Substitutions in an antibody Fv directed at an AhpC/TSA family protein

The surface covered by the binder ran across loops, helices and part of a strand on an AhpC/TSA family protein from Chitinophaga ginsengisoli. It presented several acidic side chains, a lysine, small polar groups and some exposed hydrophobic residues. All structures and outcomes were computed predictions, and none was measured in a laboratory.

Target sequence: MLISCNSTATNTNEIPDFNILLTDSSNFKTSSIPQGNPVAFVFFHPECDECQNETRDIINNIDKLKKINFYFISVASFKDIKSFKEQFGLTKYSNIVVGKDNMFSFPKFFEDANKIPFIAIFNRERKLKLILKGGFNADEVLEELKK

Starting Fv: VH: EVQLQESGPSLVKPSQTLSLTCSVTGDPITLHGWSWIRKFPGNKLEYMGYINFSGDTSYHPSLKSRISITRDTSKNQYYLQLNSVTTEDTATYYCARRPYEYWGQGTSVTVSS VL: DIVLTQSPATLSVTPGDSVSLSCRASQSVSIFLHWYQQKSHESPRLLIKYASTLHSGIPSRFSGSGSGTDFTLSINSVETEDFGMYFCQQILQELYTFGGGTKLEIK

This is the structural model for those sequences.
């Protein structure tokens, strides 16, 4: 078995700088993310059942996850992203932001972001700590973030 | 496990309304987006529109004045209504599940006087 | 609208040949392109999702590559069950579009 080294896609070790178009049509630059807390990018499609299940897992554990800043981002249409935000009640969580990756930037930073759902988690020092491709477990994530 | 089955008339007269039903088994229709796609004689596929998991719709601009897609979550069905049909609407009609399409078997519809 | 142009329109091959089918988009669709197979009297079947991800249950002789505007479906050692129509589909925009198809037929 050979591990290919020819991929041009790389996983960034630091939070990449890009724009998120929020559901109110305002722009949010990732450079504006507050320092001091872990950051999770959740790359999803609103109509993907695995994405919906993963979102339910996050919400069901939200009290444990209040120190993590979640950025739910998608390349899907605004209509579908707004429907997703509304259906899952994401507005009520101050640590959750939902928007569109309107410049198609996120897949450029992550080799496996062509598989959805895809989560990249950065620790308090803004270093990449975890990549999750399906299956969210709050206790495992929190344990890894302590290391 | 998810299955989609189209049903409706095989023959419709010009100027009438084409009405089709897609019956879905295996998953609640509130979990996905659902599309109507048609294949013309000559193998050209046209994406007609969809209804998303929350019930919001989007339609192909060329059909926007004539098309309606609705759903009944209690019956786990969604519907196509295409008004004022002409012979140009003769095609095989498919329902399909988004975002990567799982297709029904298709139903052939002829528009003829 | 994003237009997808597939070439060739028809590809005649002998079982055992390896082939490549082209799909070109009129503007970038990033990785948001799928490939389907449709045999006579059947519904389309998903082969490749997101340009390069093999769908569950599809034989490994199928592969996809490309991003942006140029995409390729490859079939290594064509088998008799592979003859039929092949379509690409973009899913970047909320209203998807399809290519015109490539017919793979026996020489």
């Amino acid at each position: 078995m050979l591990i290919s080294c020819n991929s041009t896609a790389t996983n960034t070790n630091e939070i990449p700088d890009f724009n998120i178009l929020l559901t109110d049509s305002s722009n949010f630059k990732t450079s504006s993310i507050p320092q001091g807390n872990p950051v999770a990018f959740v790359f999803f499609h609103p109509e993907c059942d695995e994405c919906q299940n993963e979102t339910r897992d996050i919400i069901n554990n939200i009290d444990k996850l209040k120190k993590i800043n979640f950025y739910f981002i998608s390349v899907a249409s605004f209509k579908d992203i707004k429907s997703f935000k509304e259906q899952f009640g994401l507005t009520k969580y101050s640590n959750i932001v939902v928007g569109k990756d309107n410049m198609f930037s996120f897949p450029k930073f992550f080799e496996d972001a062509n598989k959805i759902p895809f989560i990249a988690i950065f620790n308090r020092e803004r270093k990449l700590k975890l990549i999750l491709k399906g299956g969210f477990n709050a206790d495992e994530v929190l344990e890894e973030l302590k290391k | 496990e998810v299955q989609l089955q189209e049903s409706g008339p095989s023959l419709v007269k010009p100027s009438q309304t084409l009405s089709l039903t897609c019956s879905v088994t295996g998953d609640p229709i509130t979990l996905h987006g659902w599309s109507w796609i048609r294949k013309f004689p000559g193998n050209k596929l046209e994406y007609m529109g969809y209804i998303n998991f929350s019930g919001d719709t989007s339609y192909h601009p060329s059909l926007k004045s004539r098309i309606s897609i609705t759903r009944d979550t209690s019956k786990n069905q969604y519907y196509l209504q295409l008004n004022s049909v002409t012979t140009e609407d003769t095609a095989t009609y498919y329902c399909a599940r988004r975002p990567y399409e799982y297709w029904g078997q298709g139903t052939s519809v002829t528009v003829s006087s | 609208d994003i237009v997808l142009t597939q070439s060739p329109a028809t590809l005649s091959v002998t079982p055992g040949d390896s082939v490549s089918l082209s799909c070109r988009a009129s503007q970038s669709v990033s990785i948001f392109l799928h490939w389907y197979q449709q045999k006579s009297h059947e519904s389309p079947r998903l082969l490749i999702k997101y340009a390069s991800t093999l769908h569950s249950g599809i034989p490994s002789r199928f592969s996809g590559s490309g991003s942006g505007t140029d995409f390729t479906l490859s079939i290594n050692s064509v088998e008799t069950e592979d003859f039929g129509m092949y379509f690409c589909q973009q899913i970047l925009q909320e209203l998807y579009t399809f290519g015109g198809g490539t017919k793979l037929e026996i020489k």

Binder residues carry the prefix H: (heavy chain) or L: (light chain), and target residues have none. Numbering is sequential along each chain. Each design was made from the template, meaning the best design so far, and its substitutions were kept only if it became the new template.

Design 1. H:R98->H replaced a CDR-H3 arginine that lay against E47 and formed salt bridges with both E47 and D80. Put simply, the binder was predicted to hold the target far less tightly. No reliable bound structure emerged. Histidine is shorter than arginine and mostly uncharged, so it probably could not pair with the two carboxylates in the same way.

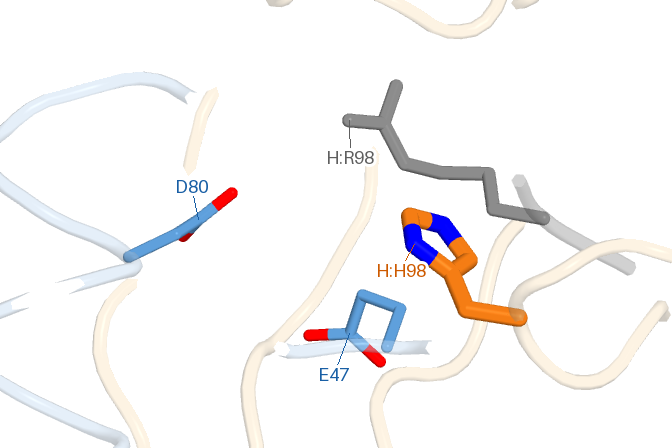
H:R98->H beside E47 and D80, with the old side chain in gray, the new one in orange and target residues in blue. These views use one predicted model apiece and draw its polar contacts as dashes; the text counts only contacts that most of the models share.

Design 2. H:R98->T exchanged the same partner of E47 and D80 for a small, branched alcohol. The substitution strongly disfavored predicted binding. The new contacts could not be assigned, but threonine presumably lacked both the reach and the charge to serve these acids.

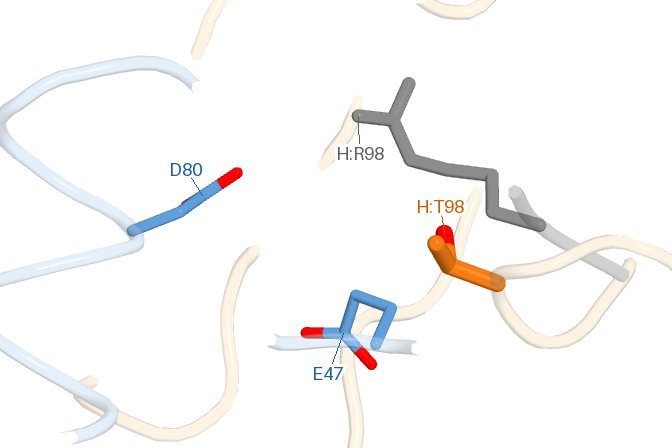
H:R98->T with target residues E47 and D80.

Design 3. L:F32->A removed a CDR-L1 ring that rested on F43 and V75. The Fv carrying it fell far short of the template in modelled binding. Its placement on the target was uncertain. A methyl group probably left bare much of the hydrophobic surface that the ring had covered.

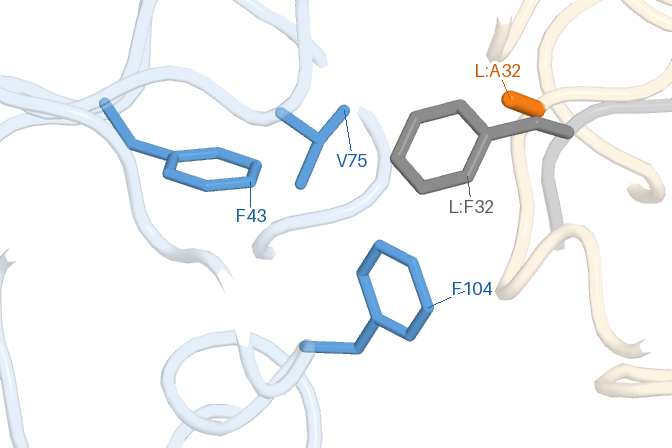
L:F32->A with F43, V75 and F104.

Design 4. L:I31->H altered the neighboring CDR-L1 residue, which leaned on N114. This design was expected to bind more loosely than the template. Histidine still met N114, and H:S54 gained a hydrogen bond to S83. However, H:H32 lost its contact with D49, and the acidic H:E101 came close to that same aspartate. These distant shifts may have contributed, since the local contacts did not explain the decline.

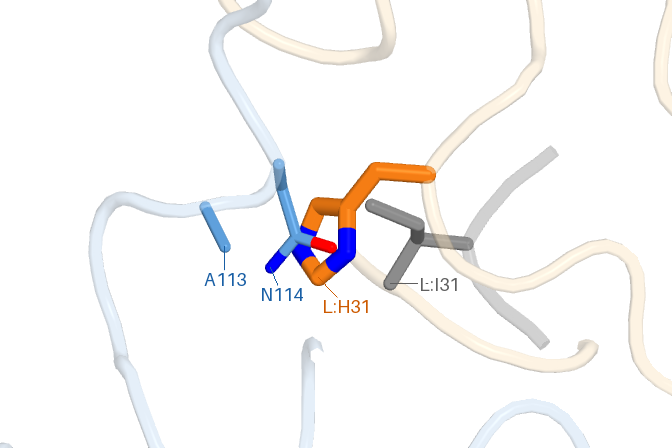
L:I31->H beside A113 and N114.

Design 5. H:S58->I replaced a CDR-H2 serine that was hydrogen bonded to K79. The model suggested that affinity ended up much lower than before. It gave no trustworthy arrangement of the complex. A bulky, nonpolar side chain was probably a poor fit beside the charged tip of the lysine.

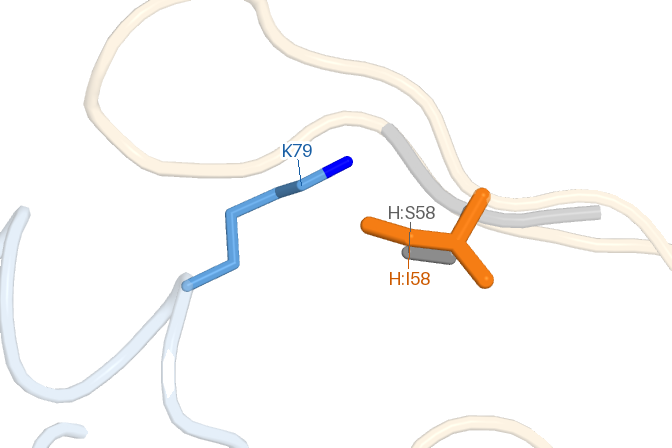
H:S58->I next to K79.

Design 6. H:F53->Y + H:S58->N changed two CDR-H2 residues: a ring that touched P46, E47, S83, F84 and Q87, and the serine bonded to K79. Predicted binding deteriorated relative to the template. Neither new side chain could be placed with confidence. Both were larger than those they replaced, so crowding was plausible, but their effects could not be separated.

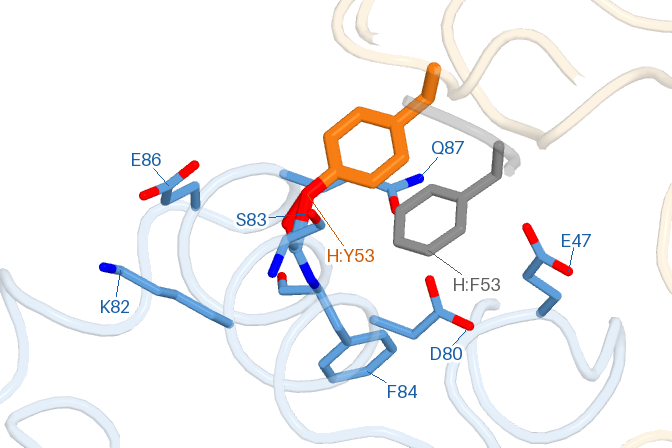
H:F53->Y among E47, D80, S83, F84 and Q87.

Design 7. H:R98->S put a very small polar residue in place of the arginine that bridged E47 and D80. The binder was computed to grip the target much less firmly, and its bound position was unresolved. With histidine, threonine and serine all faring badly, the likely requirement was a long, positively charged side chain.

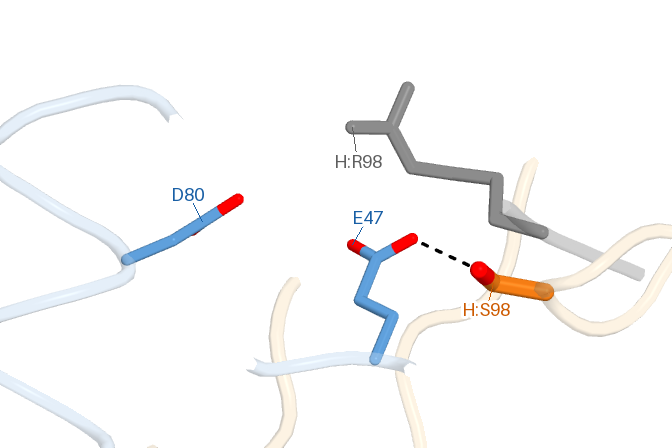
H:R98->S with E47 and D80.

Design 8. L:E94->R reversed the charge of a CDR-L3 residue that lay against S77 and hydrogen bonded to it. The reversal weighed heavily against binding in the prediction. No dependable contacts could be read, although repulsion from nearby K79 and the added bulk were both reasonable explanations.

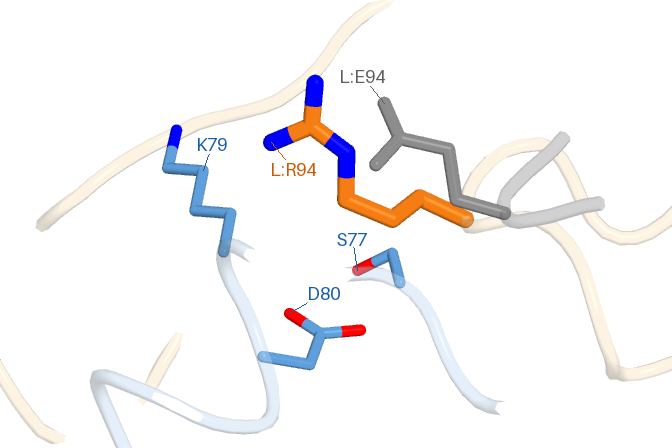
L:E94->R with S77, K79 and D80.

Design 9. H:S58->D placed an acid where serine had bonded to K79. This Fv underperformed the template in computed binding. Despite its complementary charge, the aspartate made no lasting contact with the target. H:L31 lost its backbone bond to Q52, H:H32 left D49, and H:E101 approached D49, while new contacts joined H:S54 to S83 and L:F32 to H45. The position apparently suited the compact serine better than a larger group, even an acidic one.

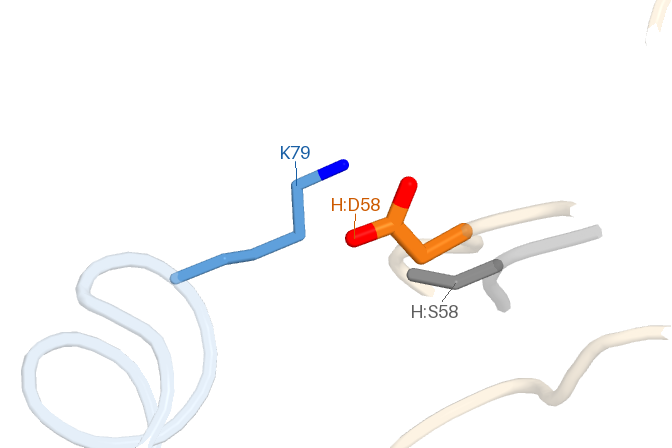
H:S58->D next to K79.

Design 10. H:L31->S + L:I31->F changed the first CDR of each chain, where the leucine had bonded to Q52 through its backbone and the isoleucine had touched N114. The pair was predicted to bind more tightly, and this design became the template. H:S31 kept the backbone bond, while L:F31 spread across F43, P107, A113, N114 and I116. H:S54 also gained a hydrogen bond to S83. Covering a largely hydrophobic patch with an aromatic ring was a plausible source of the gain, but neither substitution was tested alone.

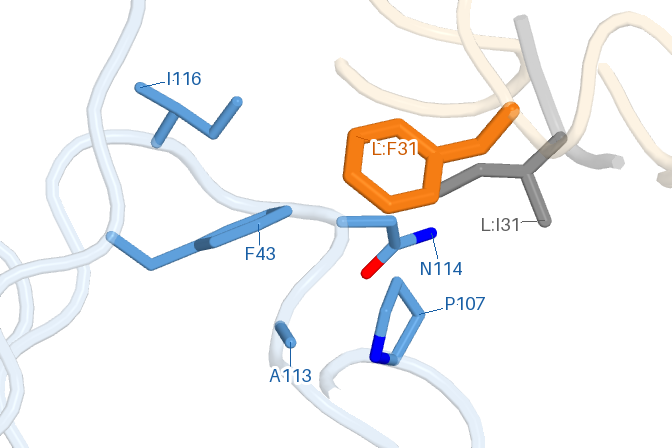
L:I31->F among F43, P107, A113, N114 and I116.

Design 11. L:E94->R was made in the new template, where the glutamate rested against S77. The calculation put affinity far lower than before. Once more the complex could not be modelled reliably. The same result in two backgrounds suggested a local mismatch, perhaps between arginine and the positive charge of K79.

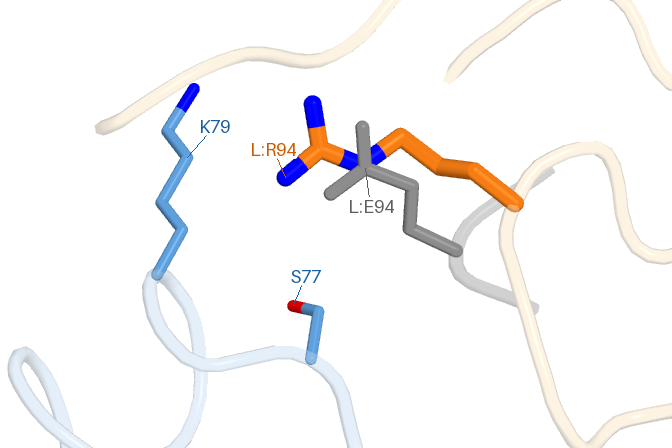
L:E94->R with S77 and K79.

Design 12. H:N52->H replaced a CDR-H2 amide that hydrogen bonded to both D80 and S83. Modelled binding weakened compared with the template. Histidine kept the bond to S83 and touched K79, but gave up D80. L:I91 gained contacts with H45 and L:Y96 bonded to D80, whereas H:S31 lost its bond to Q52, H:Y50 its packing against D80, and H:F53 its contact with P46. The larger ring probably shifted an interface that had fitted closely around the amide.

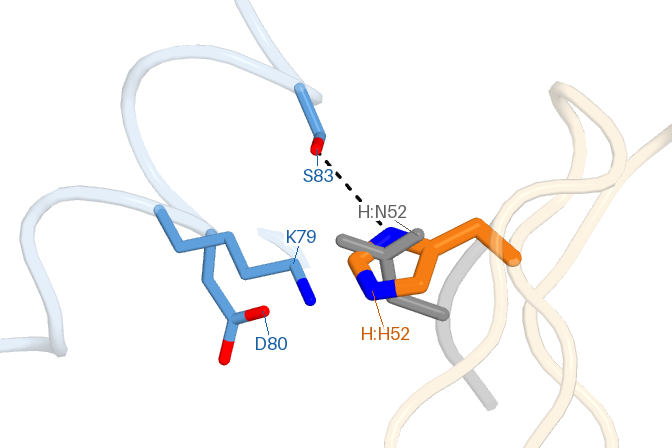
H:N52->H with K79, D80 and S83.

Design 13. H:R97->G + L:L92->M replaced a CDR-H3 arginine that formed a salt bridge with D49 and a CDR-L3 leucine that sat on V75 and F104. Together they were predicted to make the binder adhere less tightly. Glycine had no stable contact, methionine retained only F104, and the backbone bond from H:S31 to Q52 disappeared. The missing charge pair, the reduced packing or both could have been responsible.

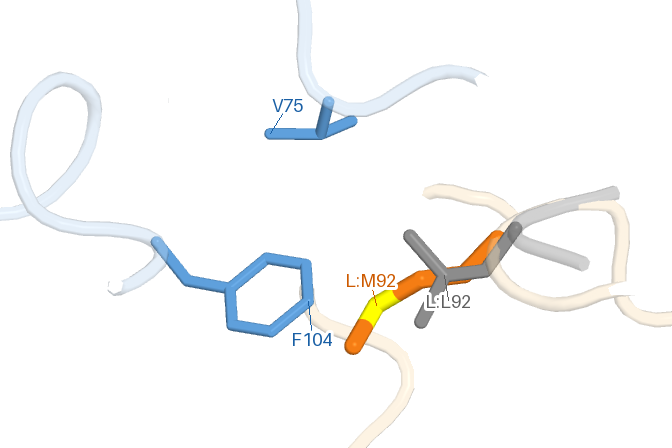
L:L92->M beside V75 and F104.

Design 14. H:T30->Y enlarged a CDR-H1 residue that only grazed Q87. The substitution had an essentially neutral influence on predicted binding and was not carried forward. Tyrosine likewise just brushed Q87, and H:G33 lost a backbone bond to E47. The position probably lay too near the rim for the ring to find much to cover.

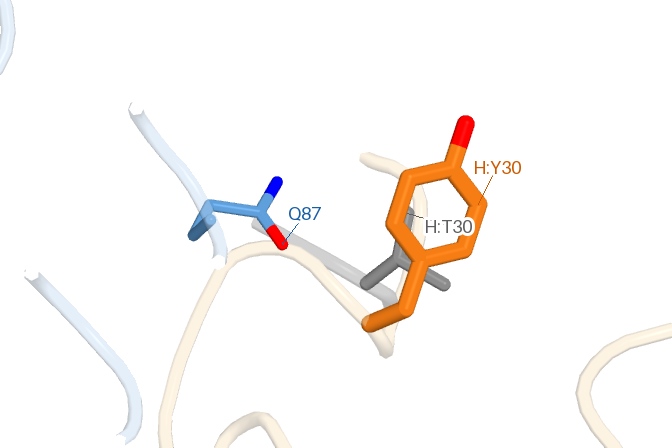
H:T30->Y near Q87.

Design 15. H:P99->N replaced a CDR-H3 proline that lay against E47. The resulting Fv outperformed the template in modelled binding and took its place. Asparagine still contacted E47. Elsewhere, K79 gained a salt bridge with L:E94 and lost its hydrogen bond with H:S58. Releasing the backbone from the proline ring may have let the loop settle differently, although the local contacts offered no clear explanation.

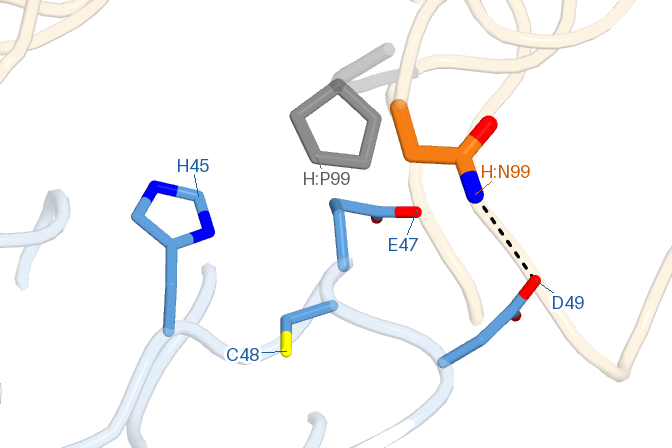
H:P99->N with H45, E47, C48 and D49.

Design 16. H:F53->M exchanged the ring that contacted P46, E47, S83 and F84 for a flexible thioether. This design was expected to bind more tightly than the template, and the substitution was kept. Methionine lay along S83 and Q87, H:S58 regained its bond to K79, and L:Y96 bonded to H45. The slimmer side chain may have allowed better polar contacts elsewhere, even though it touched less of the target itself.

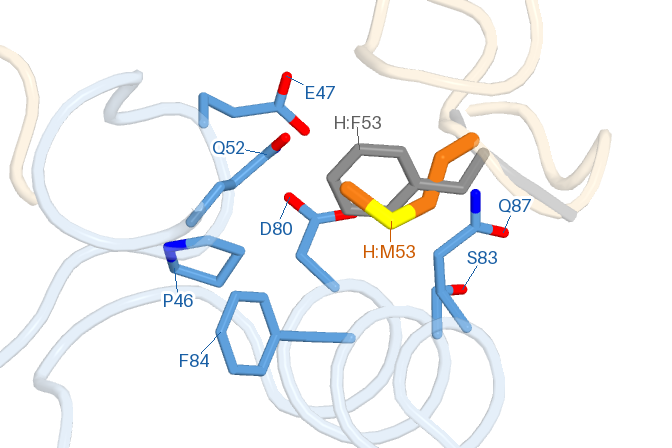
H:F53->M among P46, E47, S83, F84 and Q87.

Design 16 was the best overall. It carried H:L31->S + H:F53->M + H:P99->N + L:I31->F, had a confidently modelled interface, and was predicted to bind far better than the starting Fv.

Final Fv: VH: EVQLQESGPSLVKPSQTLSLTCSVTGDPITSHGWSWIRKFPGNKLEYMGYINMSGDTSYHPSLKSRISITRDTSKNQYYLQLNSVTTEDTATYYCARRNYEYWGQGTSVTVSS VL: DIVLTQSPATLSVTPGDSVSLSCRASQSVSFFLHWYQQKSHESPRLLIKYASTLHSGIPSRFSGSGSGTDFTLSINSVETEDFGMYFCQQILQELYTFGGGTKLEIK

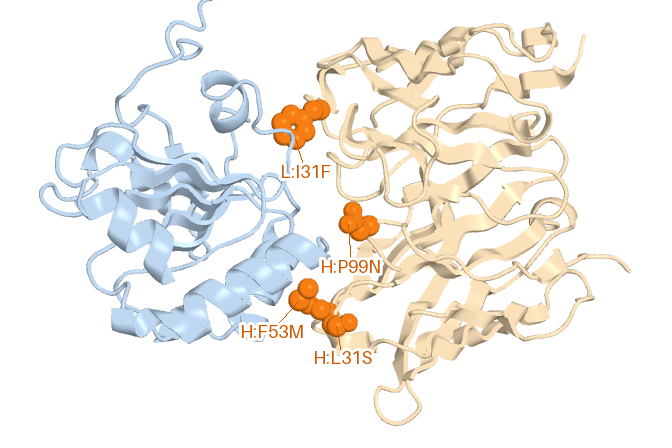
The whole final complex, with the target in pale blue, the binder in pale orange and the side chains that differ from the start as orange spheres.

The predictions favored a binder that met the acidic part of this target with long cations and compact hydrogen bonding groups. H:R98 served E47 and D80, and H:N52 linked D80 with S83. H:R97 paired with D49, although its contribution was never isolated. Around K79 and S77, the preferred residues were a small serine at H:58 and a glutamate at L:94.

On the hydrophobic patch around F43, V75 and I116, the predictions favored an aromatic ring at L:32. Phenylalanine at L:31 and leucine at L:92 also appeared to suit this region, with evidence only from paired substitutions, as was true of serine at H:31 near Q52. Methionine at H:53 and asparagine at H:99 were preferred to the more rigid residues they replaced. The changes to avoid were shorter, uncharged residues at H:98, loss of the ring at L:32, arginine at L:94, larger side chains at H:58, and histidine at H:52 or L:31.